A proline set within a helix, right beside a glycine, marks this site on a putative quinol monooxygenase from Robiginitalea. The surface around it runs along helices and into a loop, and the binder is a nanobody of 117 residues.

Target: MKQLDATARFRIKPGQMEPFKKIAAQMIAAVQEKELGAGCLRYDWFYNEELSECLVREIYRDSAAVLQHMENVGPMLGQLLTISELSLQACGTPSEELKKASEGMAITYYHFEAGA

Starting nanobody: EVQLVESGGGLVQPGGSLRLSCAASGGQSGVYFQGWFRQAPGKEREFVAAILLGGRYKAYADSVKGRFTISADNSKNTAYLQMNSLKPEDTAVYYCAKYSSDSKMDWGQGTLVTVSS

Predicted structure:
Amino acid sequence: MKQLDATARFRIKPGQMEPFKKIAAQMIAAVQEKELGAGCLRYDWFYNEELSECLVREIYRDSAAVLQHMENVGPMLGQLLTISELSLQACGTPSEELKKASEGMAITYYHFEAGA
Amino acid sequence: EVQLVESGGGLVQPGGSLRLSCAASGGQSGVYFQGWFRQAPGKEREFVAAILLGGRYKAYADSVKGRFTISADNSKNTAYLQMNSLKPEDTAVYYCAKYSSDSKMDWGQGTLVTVSS
């Protein structure tokens, strides 16, 4: 399956919710400008303030689209990583280029088996 | 365990240059992010420059593009920030940072850069 469907989970450090949301808004704007409707099919941000967590629901047409996304938002993601911890679950088959470019990130990949 | 040691900070006149170094020990495979942040007095810490995507991409804050250059020497496990055409606005404590397979951001202690007449 070329399409990649990912959920990013951020655990936000104490007192950092407002700075986190500020950076998140910049990332959303960058995706809206360059990716949405092209390589990016979904980019939605969900918060649980009681748990200080954020989930990002993301869908990309293929691995090349994910690589373009990582370049587009890379510095802003770096900033989020200074104030939060990130883990990702991704459904689909990443290219070798994507696997190499994402080394050092906490990503779990799940391959497609069946669906309805 | 990863330890980062910055060096190269100091006092320099406007228009001058400095080269910051960030030596890492306890090396990690799979480095996702390696770069610098800075914090001026009374300001929030801000992104300066980084090597991303396993070395495939270099990124710079708009305020330093064309003046700062990030590089790495993998044989020395060291990253560098060449800072040219320095301005008083560049005065800050510069922190190197590294994000790798331990899934957390590791930080150096910071090196002060002062740009002043």
């Amino acid at each position: 399956m070329k399409q990649l469907d990912a959920t990013a989970r951020f655990r936000i450090k104490p007192g950092q919710m407002e700075p986190f949301k500020k950076i998140a808004a910049q990332m959303i704007a960058a995706v809206q400008e360059k990716e949405l409707g092209a390589g990016c099919l979904r980019y939605d941000w969900f918060y649980n303030e009681e748990l200080s967590e954020c989930l990002v629901r993301e869908i990309y047409r293929d691995s090349a689209a994910v690589l373009q996304h990582m370049e587009n938002v890379g510095p802003m993601l770096g900033q989020l990583l200074t104030i939060s911890e990130l883990s990702l679950q991704a459904c689909g088959t990443p290219s070798e280029e994507l696997k190499k470019a994402s080394e050092g990130m906490a990503i779990t990949y799940y391959h497609f088996e069946a669906g309805a | 365990e990863v330890q980062l040691v910055e060096s190269g900070g100091g006092l320099v006149q406007p228009g001058g240059s400095l080269r910051l170094s960030c030596a890492a020990s306890g090396g990690q495979s799979g480095v996702y992010f390696q770069g610098w942040f800075r914090q001026a007095p009374g300001k929030e810490r801000e992104f300066v420059a980084a090597i991303l995507l396993g070395g495939r991409y270099k990124a710079y804050a708009d305020s330093v593009k064309g003046r700062f250059t990030i590089s790495a020497d993998n044989s020395k496990n060291t990253a560098y920030l060449q800072m040219n055409s320095l301005k008083p606005e560049d005065t800050a404590v510069y922190y190197c940072a590294k994000y790798s397979s331990d899934s957390k951001m590791d930080w150096g202690q910071g090196t002060l850069v002062t740009v002043s007449s």

All structures and binding effects here are predicted by computer, and none has been measured in a lab. Residues are numbered sequentially along each chain, without an antibody numbering scheme. Each design makes a substitution in the parent, meaning the best nanobody so far, and is compared with it.

What does Tyr99Ala do in CDR3?

Prediction: It is very harmful. The tyrosine rests against the target's Leu81, which alanine hardly reaches. The binder's Ser101 and Ser103 find new hydrogen bonds to the target backbone, but its Tyr32 loses the target's Met70 and Leu77. The large ring probably both covers Leu81 and steadies the nearby hydrophobic packing.

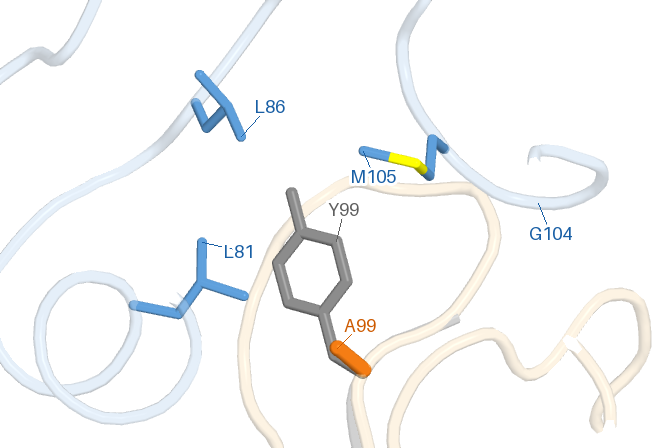
Tyr99Ala near the target's Leu81, Leu86, Gly104 and Met105, with the old side chain in gray, the new one in orange and target residues in blue. Each close-up shows one of several predicted models, with close polar atoms joined by dashes; some don't hold up in repeat predictions, and the text doesn't count them.

How does Ser100Gln fare, one position along?

Prediction: This substitution is harmful. Serine and glutamine both only graze the target's Gly104. The binder's Ser101 gains a backbone hydrogen bond to that glycine, while its Arg56 leaves the target's Ala101. The longer side chain may disturb the loop without earning a contact of its own.

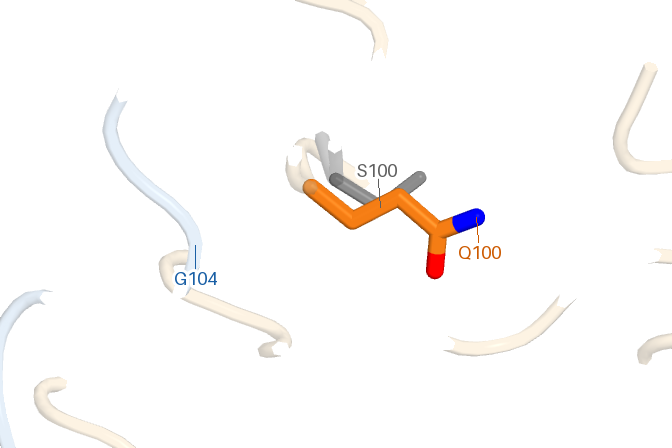
Ser100Gln beside the target's Gly104.

What happens with Tyr32Pro in CDR1?

Prediction: The effect is strongly harmful. Tyrosine lies against the target's Met70, Leu77, Gly104 and Met105, and proline keeps only Gly104 and Met105. Its short ring, which also constrains the backbone, seems unable to span the hydrophobic patch between helix and loop.

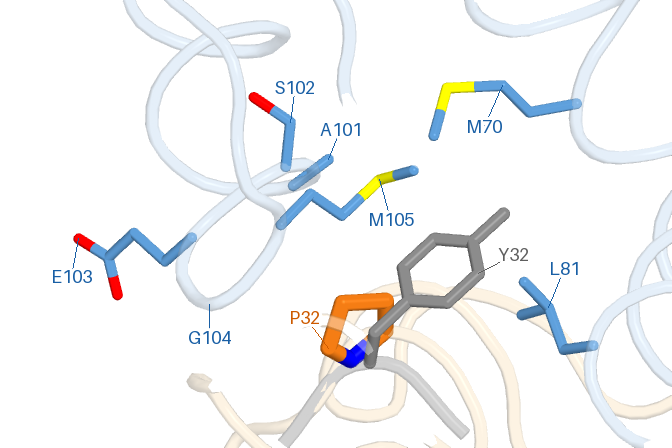
Tyr32Pro with the target's Met70, Leu81 and the stretch from Ala101 to Met105.

Does Ser101Asn in CDR3 make a difference?

Prediction: It is harmless, with no real gain. Either small polar side chain just brushes the target's Gly104, and the other contacts stay the same. The parent keeps its serine.

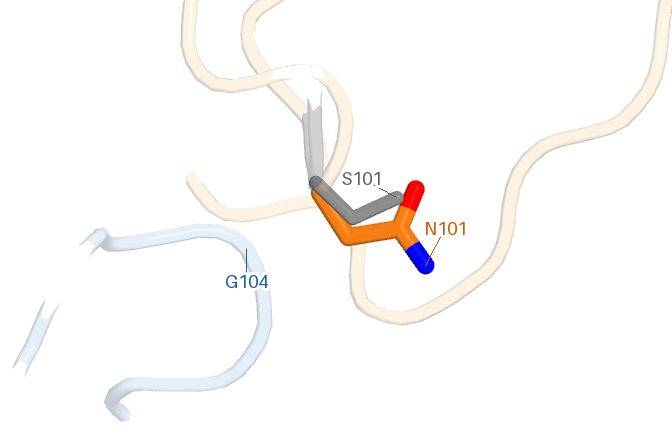
Ser101Asn next to the target's Gly104.

What about Val31Leu in CDR1?

Prediction: Leucine is harmful here. Like valine, it makes only glancing contact with the target's Glu103, a poor partner for a hydrophobic group. Among several shifts elsewhere, the binder's Tyr32 loses the target's Gly104 and its Leu53 trades Glu71 for Ala101. The extra bulk may unsettle its neighbors.

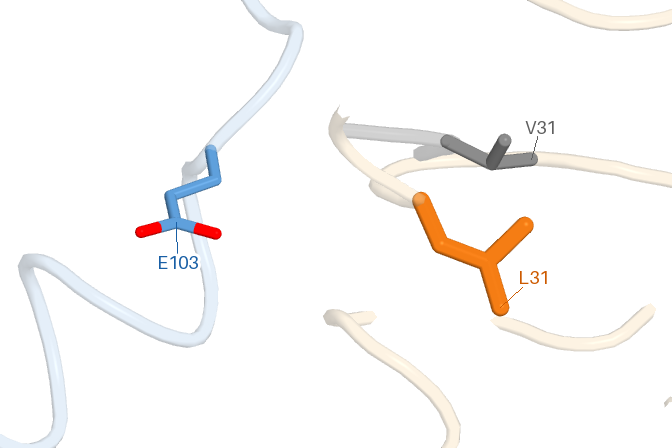
Val31Leu near the target's Glu103.

How does the nanobody respond to Tyr32Phe?

Prediction: The substitution is helpful, and this design becomes the parent. Phenylalanine keeps the target's Met70, Leu77 and Met105, exchanges Gly104 for Leu81, and forms a backbone hydrogen bond with Glu103. The binder's Arg56 lets go of the target's Ala101. A hydroxyl is costly to bury without a partner, so removing it plausibly lets the ring settle among these methionines and leucines.

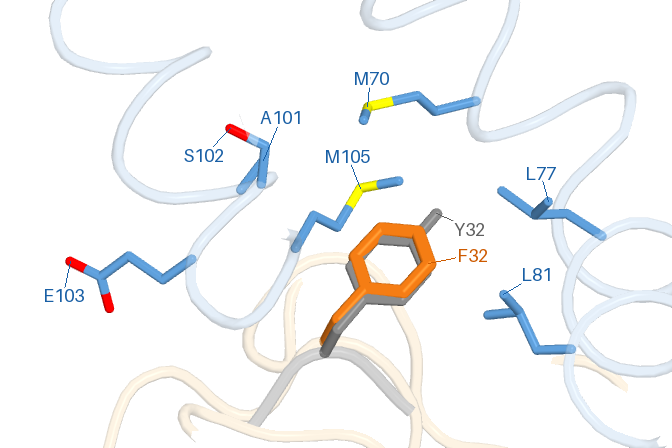
Tyr32Phe among the target's Met70, Leu77, Leu81, Glu103 and Met105.

What comes of Asp102Ser in CDR3?

Prediction: It is harmful. Neither residue has a lasting contact with the target. The binder's Tyr99 gains a hydrogen bond to the backbone of the target's Leu86, and its Lys104 meets Glu85, so the contacts do not explain the decline.

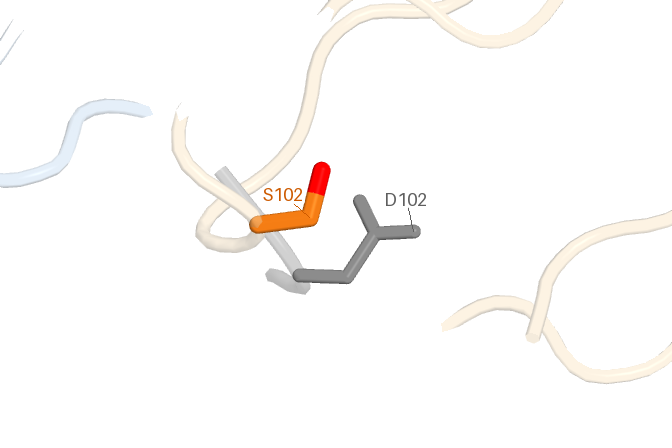
Ser replacing Asp in Asp102Ser, with no target residue close enough to draw.

Back in CDR3, what does Ser100Ala do?

Prediction: Alanine is harmless, though it is not carried forward. It skims the target's Gly104 just as serine does. Together with the glutamine result, this suggests that small size matters more here than the hydroxyl.

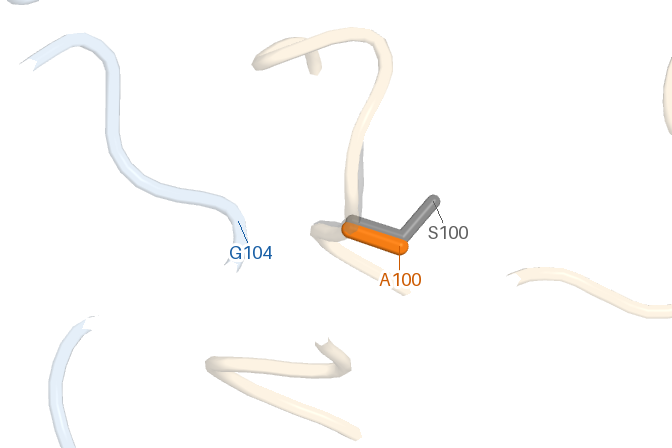
Ser100Ala beside the target's Gly104.

What is the effect of Gly54Asn in CDR2?

Prediction: This is helpful, and Asn54 joins Phe32 in the parent. Glycine scarcely meets the target's Ala101. Asparagine sits against it and forms hydrogen bonds with Glu103 and the backbone of Lys100. An amide suits this polar spot where a helix gives way to a loop, and the gains apparently outweigh a lost backbone hydrogen bond between the binder's Gly30 and the target's Gly104.

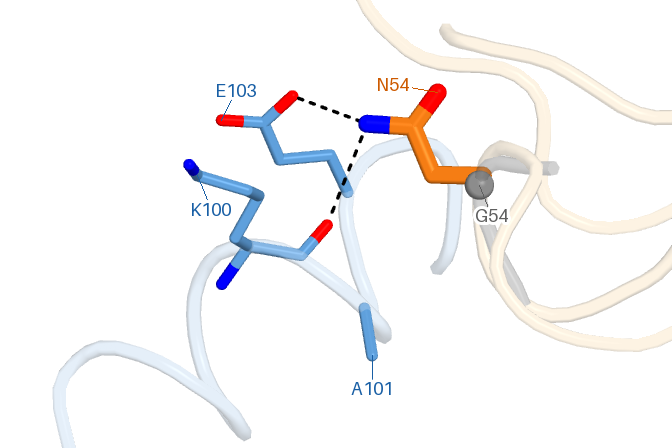
Gly54Asn with the target's Lys100, Ala101 and Glu103.

And Gly55Thr, right next door?

Prediction: Threonine is very harmful. Neither residue holds a contact with the target, yet the binder's Leu53 loses the target's Ala101 and its Arg56 loses a salt bridge to Glu71. Glycine allows backbone angles that a branched threonine resists, so CDR2 may need it to keep its shape.

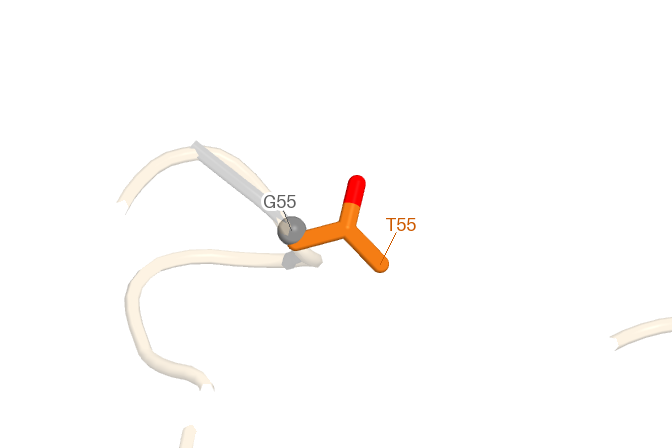
Gly55Thr, with no target residue near enough to show.

Does Lys58Thr matter, further along CDR2?

Prediction: The change is harmless and leaves the parent in place. Neither lysine nor threonine engages the target steadily, and the positive charge appears dispensable.

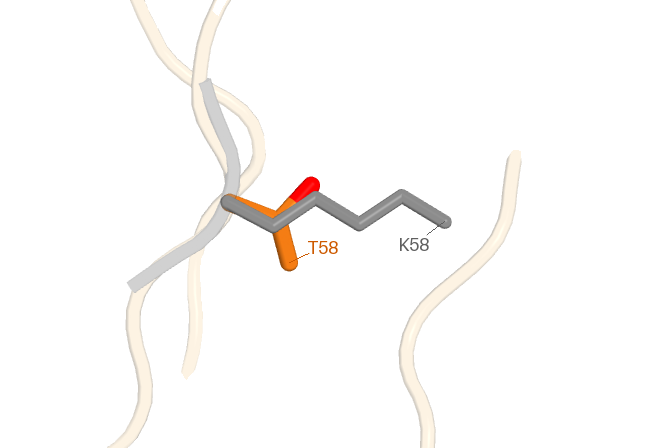
Lys58Thr, with no target residue within drawing range.

What follows from Tyr57Leu in CDR2?

Prediction: It is harmless but no improvement, so tyrosine stays. Both side chains lean on the target's Glu71. The binder's Asn54 swaps its hydrogen bond with the target's Glu103 side chain for bonds to the backbone of Ala101 and Glu103. In this parent, leucine seems able to do the ring's modest job.

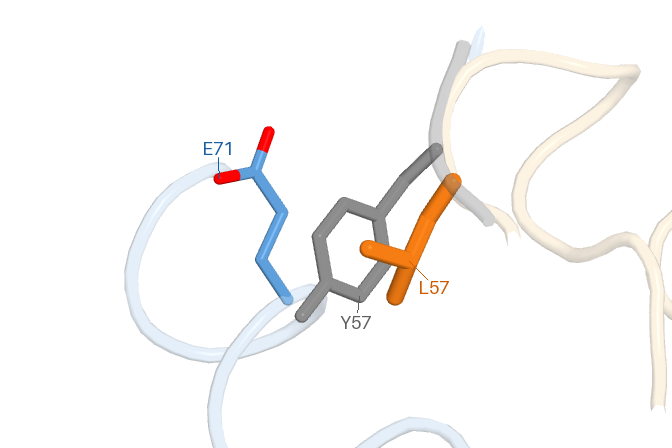
Tyr57Leu against the target's Glu71.

How does Leu53Gly play out in the same loop?

Prediction: Glycine is helpful and enters the parent alongside Phe32 and Asn54. Leucine presses on the target's Met70 and Ala101, which glycine only grazes. In exchange, the binder's Phe32 regains Met70 and its backbone hydrogen bond with Glu103, and its Tyr57 bonds to the backbone of the target's Leu67. Removing the side chain probably lets these residues move closer, a benefit even though Asn54 slips off Ala101 and Arg56 loses its salt bridge to Glu71.

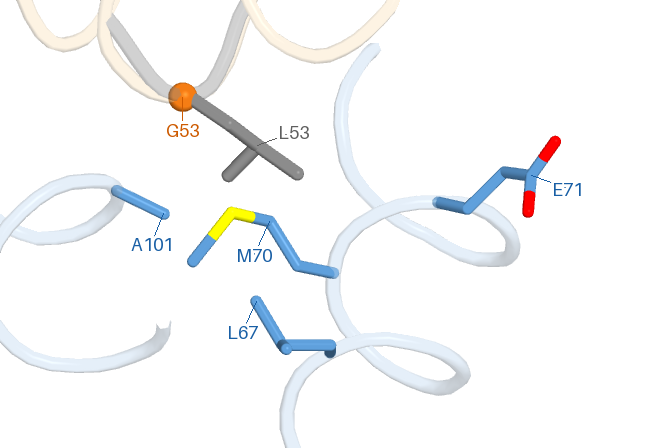
Leu53Gly with the target's Leu67, Met70, Glu71 and Ala101.

What does Leu52Tyr bring to CDR2?

Prediction: The result is harmless, about level with the parent, which keeps leucine. Leucine covers the target's Gly74 and Pro75. Tyrosine also reaches Met70 and Glu71, forming a hydrogen bond with the latter's backbone, while the binder's Phe37 loses the target's Gln79. More contact at one position need not improve the whole interface.

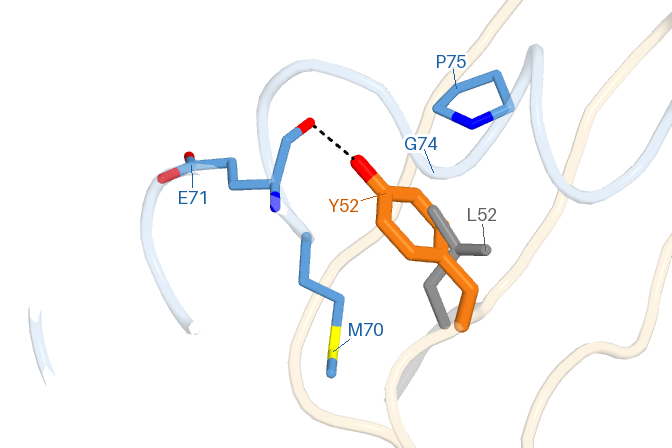
Leu52Tyr over the target's Met70, Glu71, Gly74 and Pro75.

Where does Phe32Met leave the design?

Prediction: This substitution is severely harmful. Methionine retains the target's Leu77 and Met105 but gives up Met70, Leu81 and the backbone hydrogen bond with Glu103. Hydrophobicity alone seems insufficient: with tyrosine and proline also tested, the pattern points to a need for a broad, flat ring.

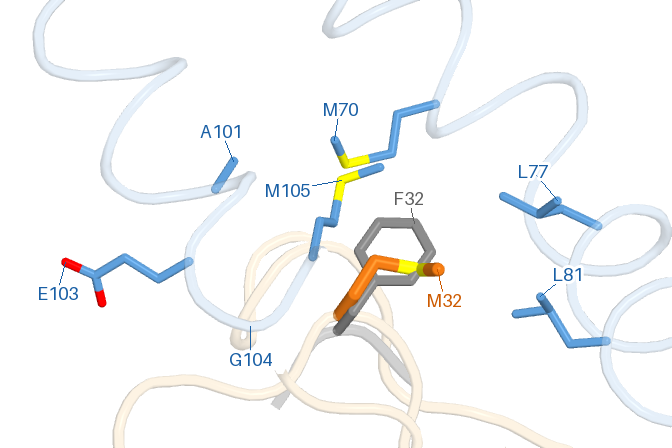
Phe32Met among the target's Met70, Leu77, Leu81, Glu103 and Met105.

What happens when CDR3 takes Ser103Leu?

Prediction: Leucine is harmless, with no advantage that would carry it forward. Serine forms hydrogen bonds with the backbone of the target's Gly104 and Ala106, whereas leucine nestles against Met105 and Ala106. The binder's Phe32 also loses its backbone bond to Glu103. The new packing appears to roughly offset the lost polar contacts.

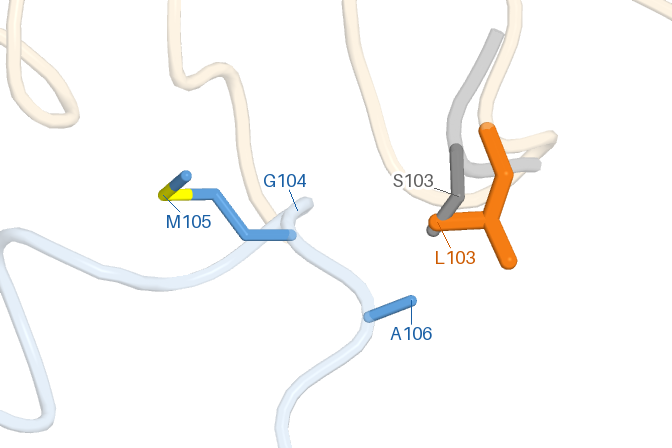
Ser103Leu along the target's Gly104, Met105 and Ala106.

How does Tyr57Ile compare with the parent?

Prediction: It is harmful. Isoleucine keeps contact with the target's Met70 and Glu71 but cannot make tyrosine's hydrogen bond to the Leu67 backbone, and the binder's Leu52 loses the target's Pro75. Leucine was tolerated before that bond appeared, so the difference may reflect the changed parent, isoleucine's branching near the backbone, or both.

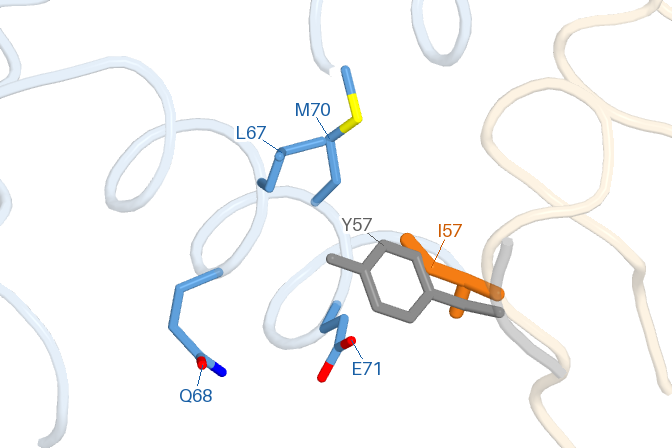
Tyr57Ile with the target's Leu67, Gln68, Met70 and Glu71.

What does Gly53Phe do to CDR2?

Prediction: The ring is harmful. It contacts the target's Met70, Gly74 and Ala101, far more than glycine manages. However, the binder's Phe32 and Tyr57 both lose Met70, and Phe32 loses its backbone bond to Glu103. As with leucine, bulk here seems to crowd out more useful contacts.

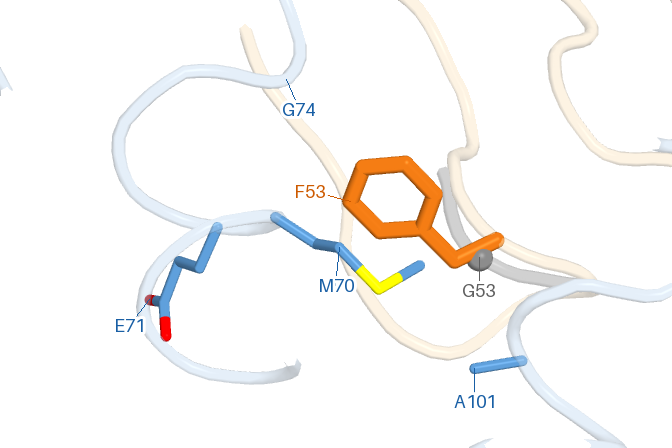
Gly53Phe near the target's Met70, Glu71, Gly74 and Ala101.

What is the outcome of Phe33Met in CDR1?

Prediction: Methionine is harmful. Phenylalanine lies over the target's Gly78, which methionine only brushes, and the binder's Phe37 and Leu52 lose Gln79 and Pro75, respectively. A glycine leaves a flat patch on a helix, and a flat ring probably covers it better than a flexible chain.

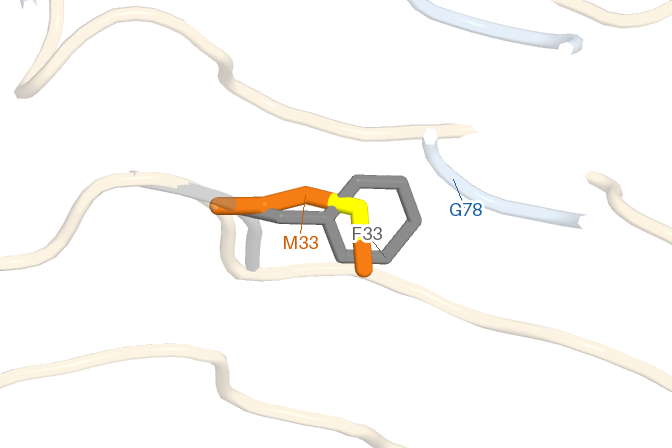
Phe33Met over the target's Gly78.

The best design overall carries Tyr32Phe/Leu53Gly/Gly54Asn. It is predicted to bind far better than the starting nanobody, and its modelled interface is a confident one.

Final nanobody: EVQLVESGGGLVQPGGSLRLSCAASGGQSGVFFQGWFRQAPGKEREFVAAILGNGRYKAYADSVKGRFTISADNSKNTAYLQMNSLKPEDTAVYYCAKYSSDSKMDWGQGTLVTVSS

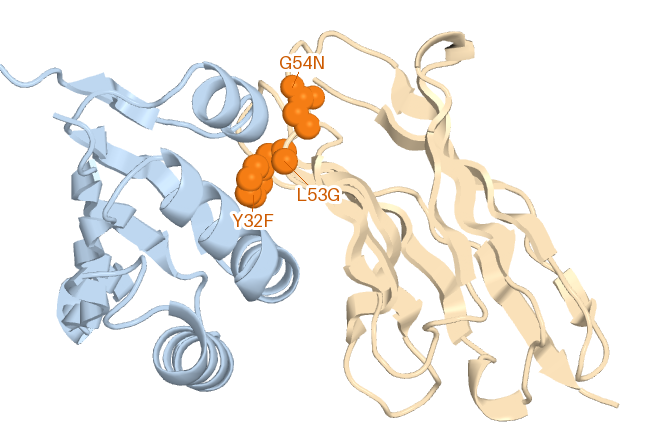
The final complex, with the target in pale blue, the binder in pale orange and the side chains that differ from the start as orange spheres.

So what does this target want from a binder? The predictions favor aromatic rings over its hydrophobic and flat surfaces. Binder position 32 does best with phenylalanine, set among the target's Met70, Leu77, Leu81 and Met105. The binder's Phe33 covers Gly78, and its Tyr99 covers Leu81. The framework's Phe37, Phe47 and Trp107 extend the interface across the target's Pro75, Gln79 and Thr82, though they were never varied.

In CDR2, the predictions favor room and well-placed polar groups. That means glycine at 53 and 55, asparagine at 54 for the target's Lys100 backbone and Glu103, and tyrosine at 57 for the Leu67 backbone. Binder positions 52, 58, 101 and 103 each tolerate the alternative tried, and position 100 accepts serine or alanine.

The substitutions to avoid, by these predictions, are those that remove the rings at binder positions 32, 33 or 99, or add bulk at 31, 53, 55 or 100. Residues with no steady target contact also deserve care, since replacing the binder's Gly55 or Asp102 is predicted to weaken binding.